# Side-chain changes in a minibinder against nicotinamidase

The target is nicotinamidase, the enzyme that hydrolyzes nicotinamide to nicotinic acid. The site combines strands, a helix and several loops, with hydrophobic side chains lying among charged ones.

Target sequence: MRVKLTDKDALVVVDMQNDFMPYGVLPVKDADKIVPTINKYIEKFENKGLPVFFTRDWHPENHISFKGFGGIWPPHCVQNTEGAKFHPDLKISSDNKFIISKGFLQDFDAYSGFQNTVLDSLLKERGIKRIFVCGVATDFCVKNTAVGGVNLGYQVFLLTDAIKPVFEDKEKEVIDGLLEKTVIAIELQDLE

Starting minibinder, 93 residues: SIERLRRRLDEIYDEFAAQKDNIGRAASDLQRKMGANDEDLNAVAVMWYMYRAAERGASVEEIRQYLRRSGASEEEVELYAEYFQRLQRLQRQ

The two are predicted to dock like this:
Amino acid sequence: MRVKLTDKDALVVVDMQNDFMPYGVLPVKDADKIVPTINKYIEKFENKGLPVFFTRDWHPENHISFKGFGGIWPPHCVQNTEGAKFHPDLKISSDNKFIISKGFLQDFDAYSGFQNTVLDSLLKERGIKRIFVCGVATDFCVKNTAVGGVNLGYQVFLLTDAIKPVFEDKEKEVIDGLLEKTVIAIELQDLE
Amino acid sequence: SIERLRRRLDEIYDEFAAQKDNIGRAASDLQRKMGANDEDLNAVAVMWYMYRAAERGASVEEIRQYLRRSGASEEEVELYAEYFQRLQRLQRQ
């Protein structure tokens, strides 16, 4: 499949943060290995003057997703910690960088990049119609951001060479479910 | 400091007021102007959330409670509450 980028396109890089890397407190297997591929996507979008949006979990210490506050996760991506910083090799340039913090109040759901964030407003202001989604994790924040984009009227492309799941044995089912919801799966070689 | 936060919120409020008919554009302009500074990004996110909460009819006490639960100091809570009330008035214009 061949996809040509247009001036209505944006890249959405989901949660490429230290706490989700293999060395982090909520590790995603091989998450660090997609950083070079994500950087190639970033370069393609930036070379065409297209915006790149980086979502991040940015939690207070008492976030409801944490075990100590009724959730299922260890504390992760806590505001102003090393765990919340983006992977150091991620190429975040200054000119078209948009950082989207999610889950920044105690009881904010943090799975979708659209939930309680400015993401949709920023995309609409720029006339964006198509979003290209990558990052971690396929079965959580990537899935929910992709579905959120479809529900808001975007055409959504999933960059299948630049995603990693928490549960490897569930990834195919998750991707198939996204395809049934009109999400289009592509890889870097499909992008012109 | 609380004075630095007030100056930041004034700037955000002025942009929202100048573009009250297109808050998405106001948010976009602020994101571009403020860059990647974490404190600026958080302030824009909270102010945008408060604008949407005012649209949905949230009370100022609901906003105070959200901010307290999220670890804001009482000085920060009252400062944000002041701006929430200004956002409520802005929407009535």
């Amino acid at each position: 499949m061949r996809v040509k980028l247009t001036d209505k396109d944006a890249l959405v890089v989901v949660d490429m943060q230290n706490d989700f890397m293999p060395y982090g407190v909520l590790p995603v297997k091989d998450a660090d290995k997609i950083v070079p591929t994500i950087n190639k996507y970033i370069e393609k979008f930036e070379n065409k003057g297209l915006p790149v949006f980086f979502t991040r979990d940015w939690h207070p210490e008492n976030h409801i997703s944490f075990k100590g506050f009724g959730g299922i996760w260890p504390p992760h991506c806590v505001q102003n910690t090393e765990g919340a910083k983006f992977h150091p090799d991620l190429k975040i340039s200054s000119d078209n960088k948009f950082i989207i913090s999610k889950g920044f109040l105690q009881d904010f759901d943090a799975y979708s990049g659209f939930q309680n964030t400015v993401l949709d407003s920023l995309l609409k202001e720029r006339g964006i119609k198509r979003i290209f989604v990558c990052g971690v994790a396929t079965d959580f924040c990537v899935k929910n951001t992709a579905v959120g984009g479809v529900n808001l009227g975007y055409q959504v492309f999933l960059l299948t060479d630049a995603i990693k799941p928490v549960f490897e044995d569930k990834e195919k089912e998750v991707i198939d479910g996204l395809l049934e919801k009109t999400v289009i799966a592509i890889e870097l070689q499909d992008l012109e | 400091s609380i004075e630095r936060l007030r100056r930041r919120l004034d700037e955000i409020y002025d942009e929202f007021a100048a573009q009250k008919d297109n808050i998405g554009r106001a948010a976009s302009d602020l994101q571009r102007k403020m860059g990647a500074n974490d404190e600026d990004l958080n302030a824009v996110a909270v102010m945008w959330y408060m604008y949407r909460a005012a649209e949905r009819g949230a009370s100022v006490e609901e906003i105070r409670q959200y901010l307290r639960r999220s670890g804001a100091s009482e000085e920060e809570v009252e400062l944000y509450a002041e701006y929430f009330q200004r956002l409520q008035r802005l929407q009535r214009q």

All structures and outcomes here are computed rather than measured, with each mutation's effect inferred from how a model rates the predicted interface.

At the start, binder helix 3 lies across target W58, I99, F104, F108 and V118. Helix 2 reaches target I99, E125 and R126, while helix 4 meets the target loop at L105 to D107. Each mutant is compared with the baseline, the best design so far. Mutations always refer to the binder.

## A45F

Replacing alanine with phenylalanine at position 45, in helix 3, is predicted to impair binding. The alanine rests against target F104, whereas the mutant cannot be placed reliably on the target. A large ring may not fit here, though there are no new contacts to confirm this. The starting design remains the baseline.

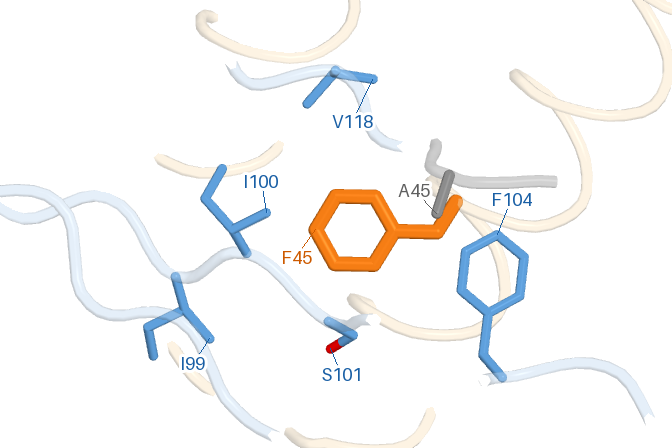
A45F, with the old side chain in gray, the new one in orange, and target residues including I99, F104 and V118 in blue. Here and below, any dashes link polar atoms that lie close in one sampled model; a bond that most other predictions lack is treated as absent in the text.

## R69E

The charge reversal R69E, in helix 4, is disfavored by the calculation. Arginine forms a salt bridge with target D107, lies against target Q106 and has a backbone hydrogen bond with target N62. Glutamate yields no dependable model of the complex, plausibly because attraction to D107 becomes repulsion. Arginine stays.

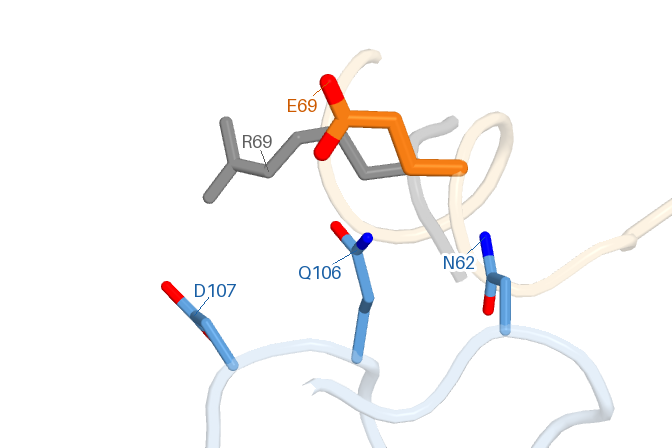
R69E beside target N62, Q106 and D107.

## N42L

For N42L, in helix 3, the predicted effect is positive. Asparagine hydrogen-bonds to target W58, while leucine instead settles against target F104. Covering that aromatic ring appears to be worth more than the polar contact, which has to compete with water. This mutant becomes the baseline.

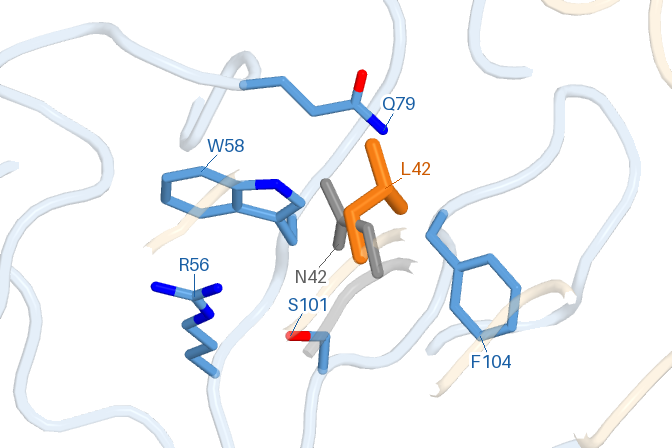
N42L with target R56, W58 and F104.

## L42I

Exchanging the new leucine for isoleucine has a negative predicted effect. Leucine meets target F104, but with its isomer the binder's placement becomes uncertain. Hydrophobicity alone seems insufficient: isoleucine branches next to the backbone, unlike leucine or asparagine, and that shape may fit poorly. Leucine is kept.

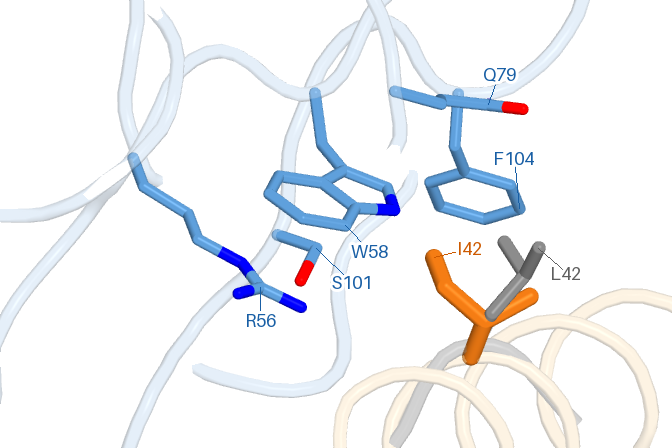
L42I near target W58, S101 and F104.

## R32Q

R32Q, in helix 2, leaves predicted binding about the same. Although the arginine is near target R126 in the starting design, it has no persistent partner in this baseline, and glutamine only grazes R126. There is probably little repulsion to relieve, and the mutation is not carried forward.

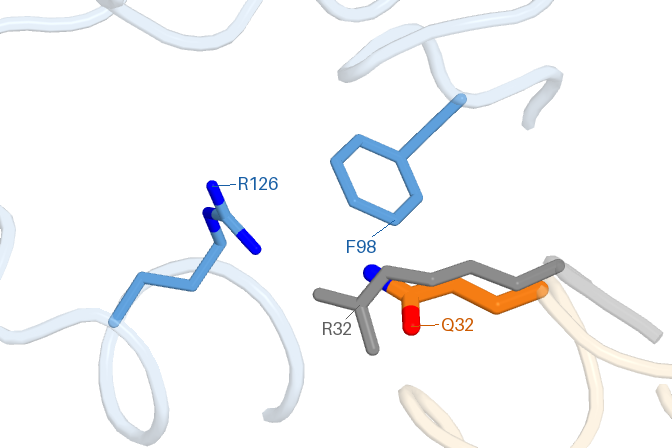
R32Q with target F98 and R126.

## A45D

The calculation favors A45D, in helix 3. Aspartate lies against target F104, as alanine does. Elsewhere, binder Q31 gives up its hydrogen bond to the target I99 backbone and gains contact with target L122. These contacts do not readily explain the gain, though comparison with A45F suggests room for a short side chain only. A45D joins the baseline.

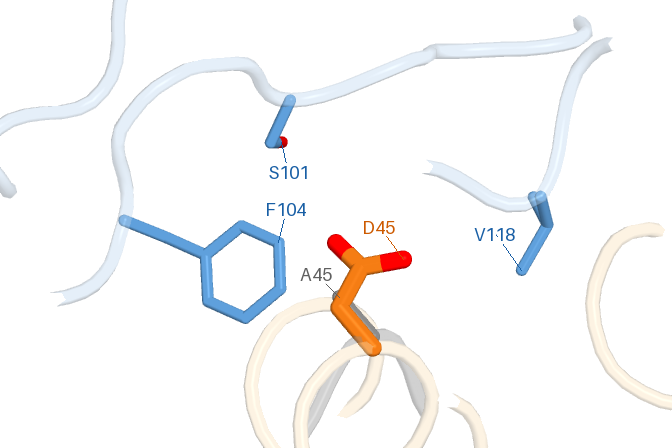
A45D among target S101, F104 and V118.

## Y49V

The predicted effect of Y49V, further along helix 3, is neutral. Tyrosine contacts target L105 and F108, and valine contacts target F104 and F108. One patch of nonpolar packing apparently substitutes for another, so the ring seems dispensable. The baseline keeps tyrosine.

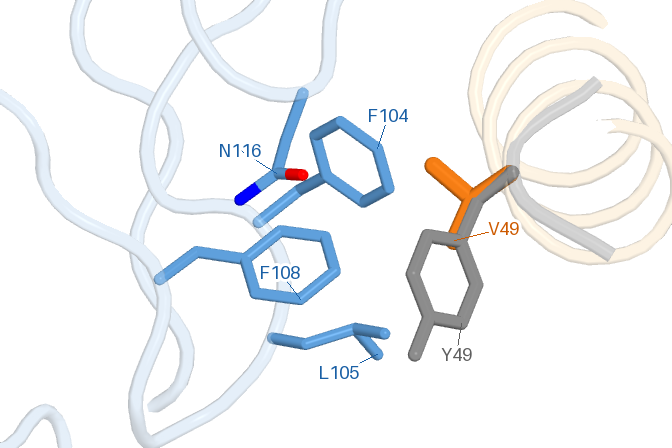
Y49V with target F104, L105 and F108.

## R25V

In helix 2, R25V is predicted to impair binding. Arginine both lies along target E125 and forms a salt bridge with it, while valine keeps only the packing. Binder Q31 regains its hydrogen bond to the target I99 backbone, but this apparently cannot offset the lost charge pair. Arginine is retained.

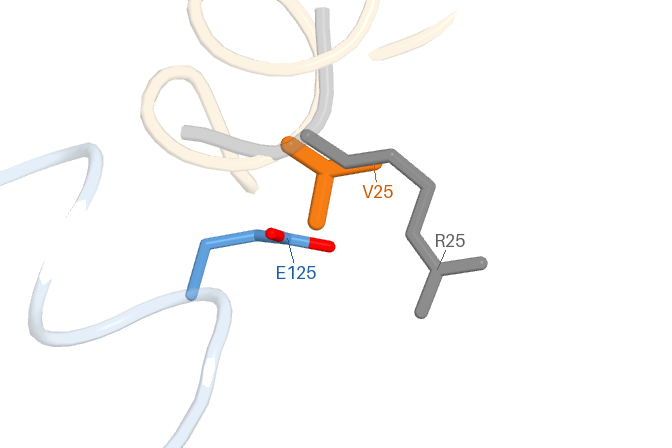
R25V next to target E125.

## G35Q

G35Q, in the loop between helices 2 and 3, is predicted to improve binding. Glycine only brushes target K97. Glutamine hydrogen-bonds to the backbone of target K97 and I99, and the bond from binder Q31 to I99 returns. An amide can both donate and accept hydrogen bonds, which likely suits the exposed backbone of this strand. The mutation is carried forward.

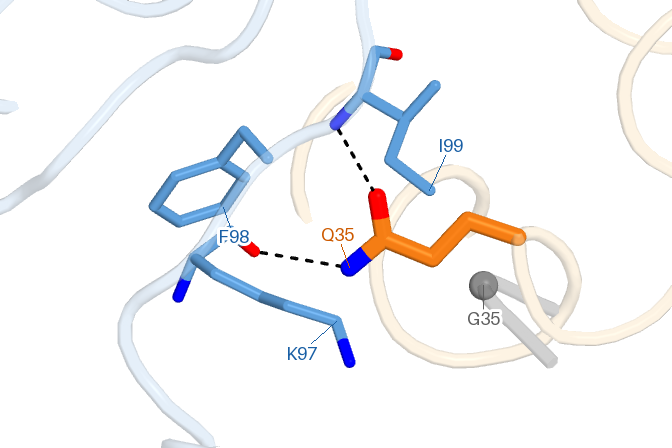
G35Q alongside target K97, F98 and I99.

## R25M

Methionine in place of binder R25 is disfavored by the calculation. It touches target E125 but cannot form the salt bridge. Binder Q31 also shifts to target V118, losing its contacts with target I99 and L122. Since both a short and a long nonpolar side chain fall behind arginine, charge is probably what matters. The baseline is unchanged.

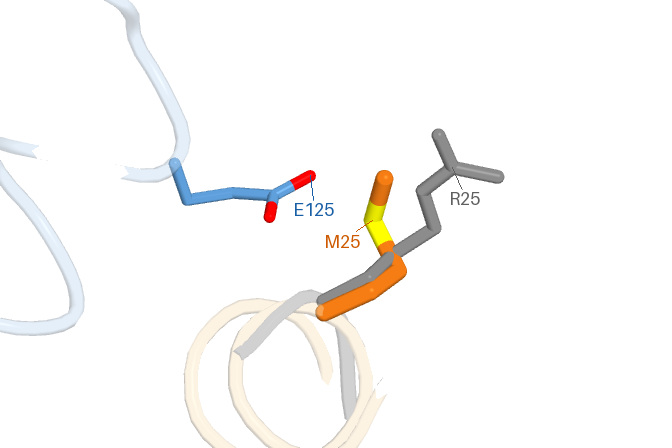
R25M and target E125.

## Q35A

Trimming the loop glutamine to alanine has a negative predicted effect. Alanine rests on target K97, but the hydrogen bonds to the K97 and I99 backbone disappear. Binder Q31 again trades target I99 and L122 for V118. Together with the glycine result, this points to the amide as the useful feature, and glutamine stays.

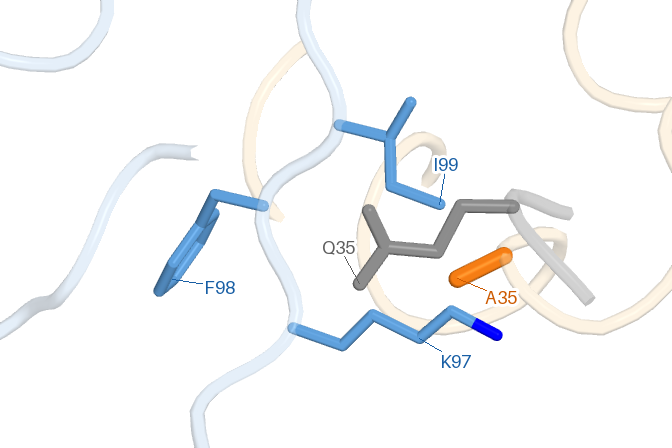
Q35A with target K97, F98 and I99.

## A72Y

A72Y, in the loop after helix 4, is favored by the calculation. Alanine makes no lasting contact with the target, whereas tyrosine reaches target L105. The ring may help by covering more of this nonpolar side chain. This mutant is the new baseline.

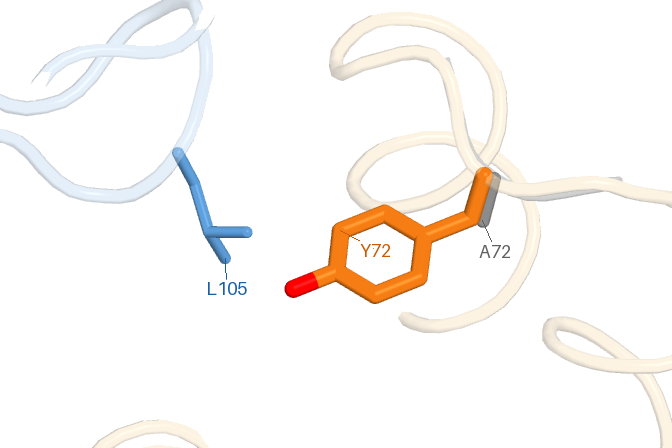
A72Y near target L105.

## Y66A

Removing the ring at position 66 of helix 4, Y66A, is predicted to improve binding. Tyrosine lies against target D107, alanine has no regular partner, and binder Y72 also loses its contact with target L105. Lost contacts alone do not explain a gain. One possibility is that the bulky ring crowds the target loop. Alanine is carried forward.

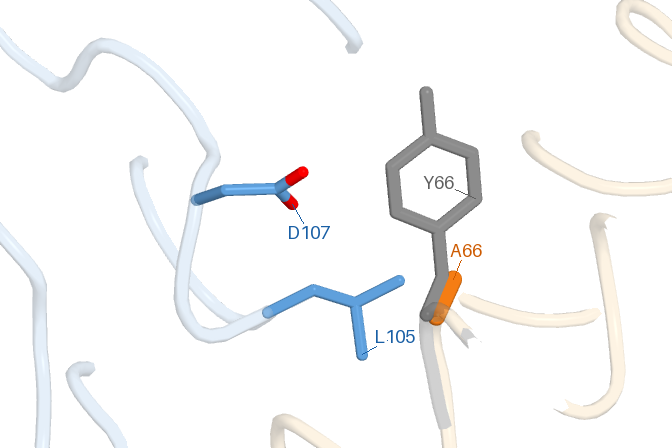
Y66A with target L105 and D107.

## V46L

V46L, in helix 3, makes essentially no difference to predicted binding. Valine contacts target F104, and the longer leucine reaches target L105 as well. Valine may already supply the packing that is useful here, and it remains in the baseline.

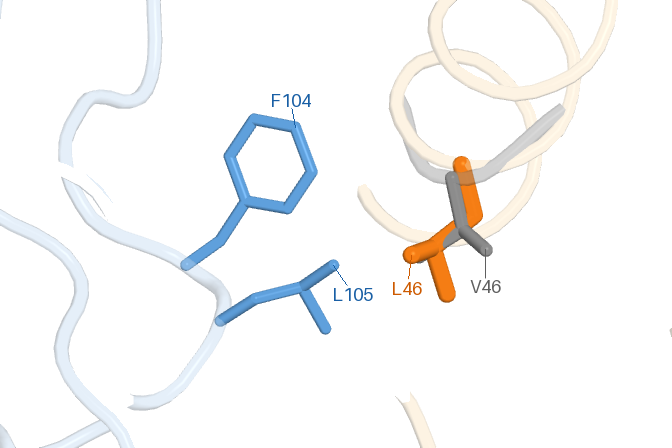
V46L beside target F104 and L105.

## A66E

The calculation is indifferent to A66E, in helix 4. Where alanine has no partner, glutamate touches target L105 but brings its negative charge close to target D107. Binder S28 also gains a hydrogen bond to target R126. The new contacts and the repulsion may cancel, and alanine is kept.

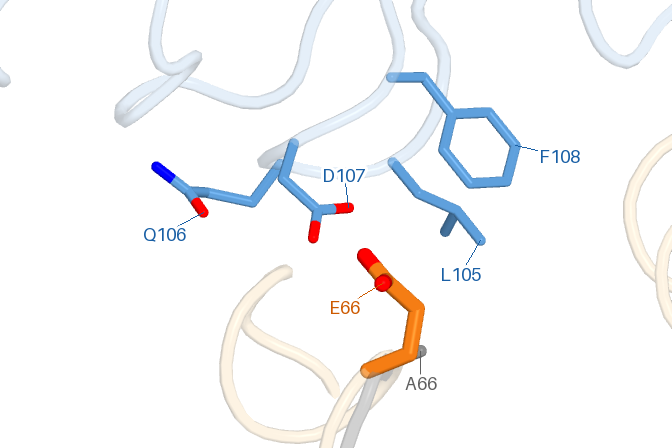
A66E with target L105, Q106, D107 and F108.

## G35Q+N42L+A45D+Y66A+A72Y

The best design overall combines these mutations. It is predicted to bind far better than the start, and its interface is modelled with confidence.

Final sequence: SIERLRRRLDEIYDEFAAQKDNIGRAASDLQRKMQANDEDLLAVDVMWYMYRAAERGASVEEIRQALRRSGYSEEEVELYAEYFQRLQRLQRQ

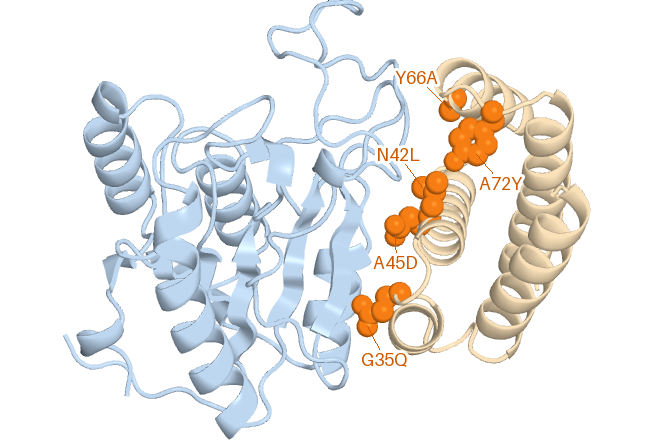
The final complex, with the target in pale blue, the binder in pale orange and side chains that differ from the start as orange spheres.

## What this target wants from a binder

The predictions favor a largely nonpolar center. Binder L42, D45 and V46 surround target F104. Position 42 prefers leucine, and position 45 a short side chain, with aspartate the best tried. Position 46 accepts valine or leucine, and nearby position 49 tyrosine or valine.

Around this center, the predictions favor matched polar groups: arginine at binder positions 25 and 69, facing target E125 and D107, and glutamine at 35 for the backbone of target K97 and I99. Tyrosine is favored over alanine at binder position 72, although its contact does not persist. Binder D38, L41, W48 and S70 also meet the target in both the starting and final models, but their contributions are untested.

The binder choices that the predictions advise against are aromatic bulk at 45 or 66, isoleucine at 42, a nonpolar residue at 25, an acid at 69, and glycine or alanine at 35.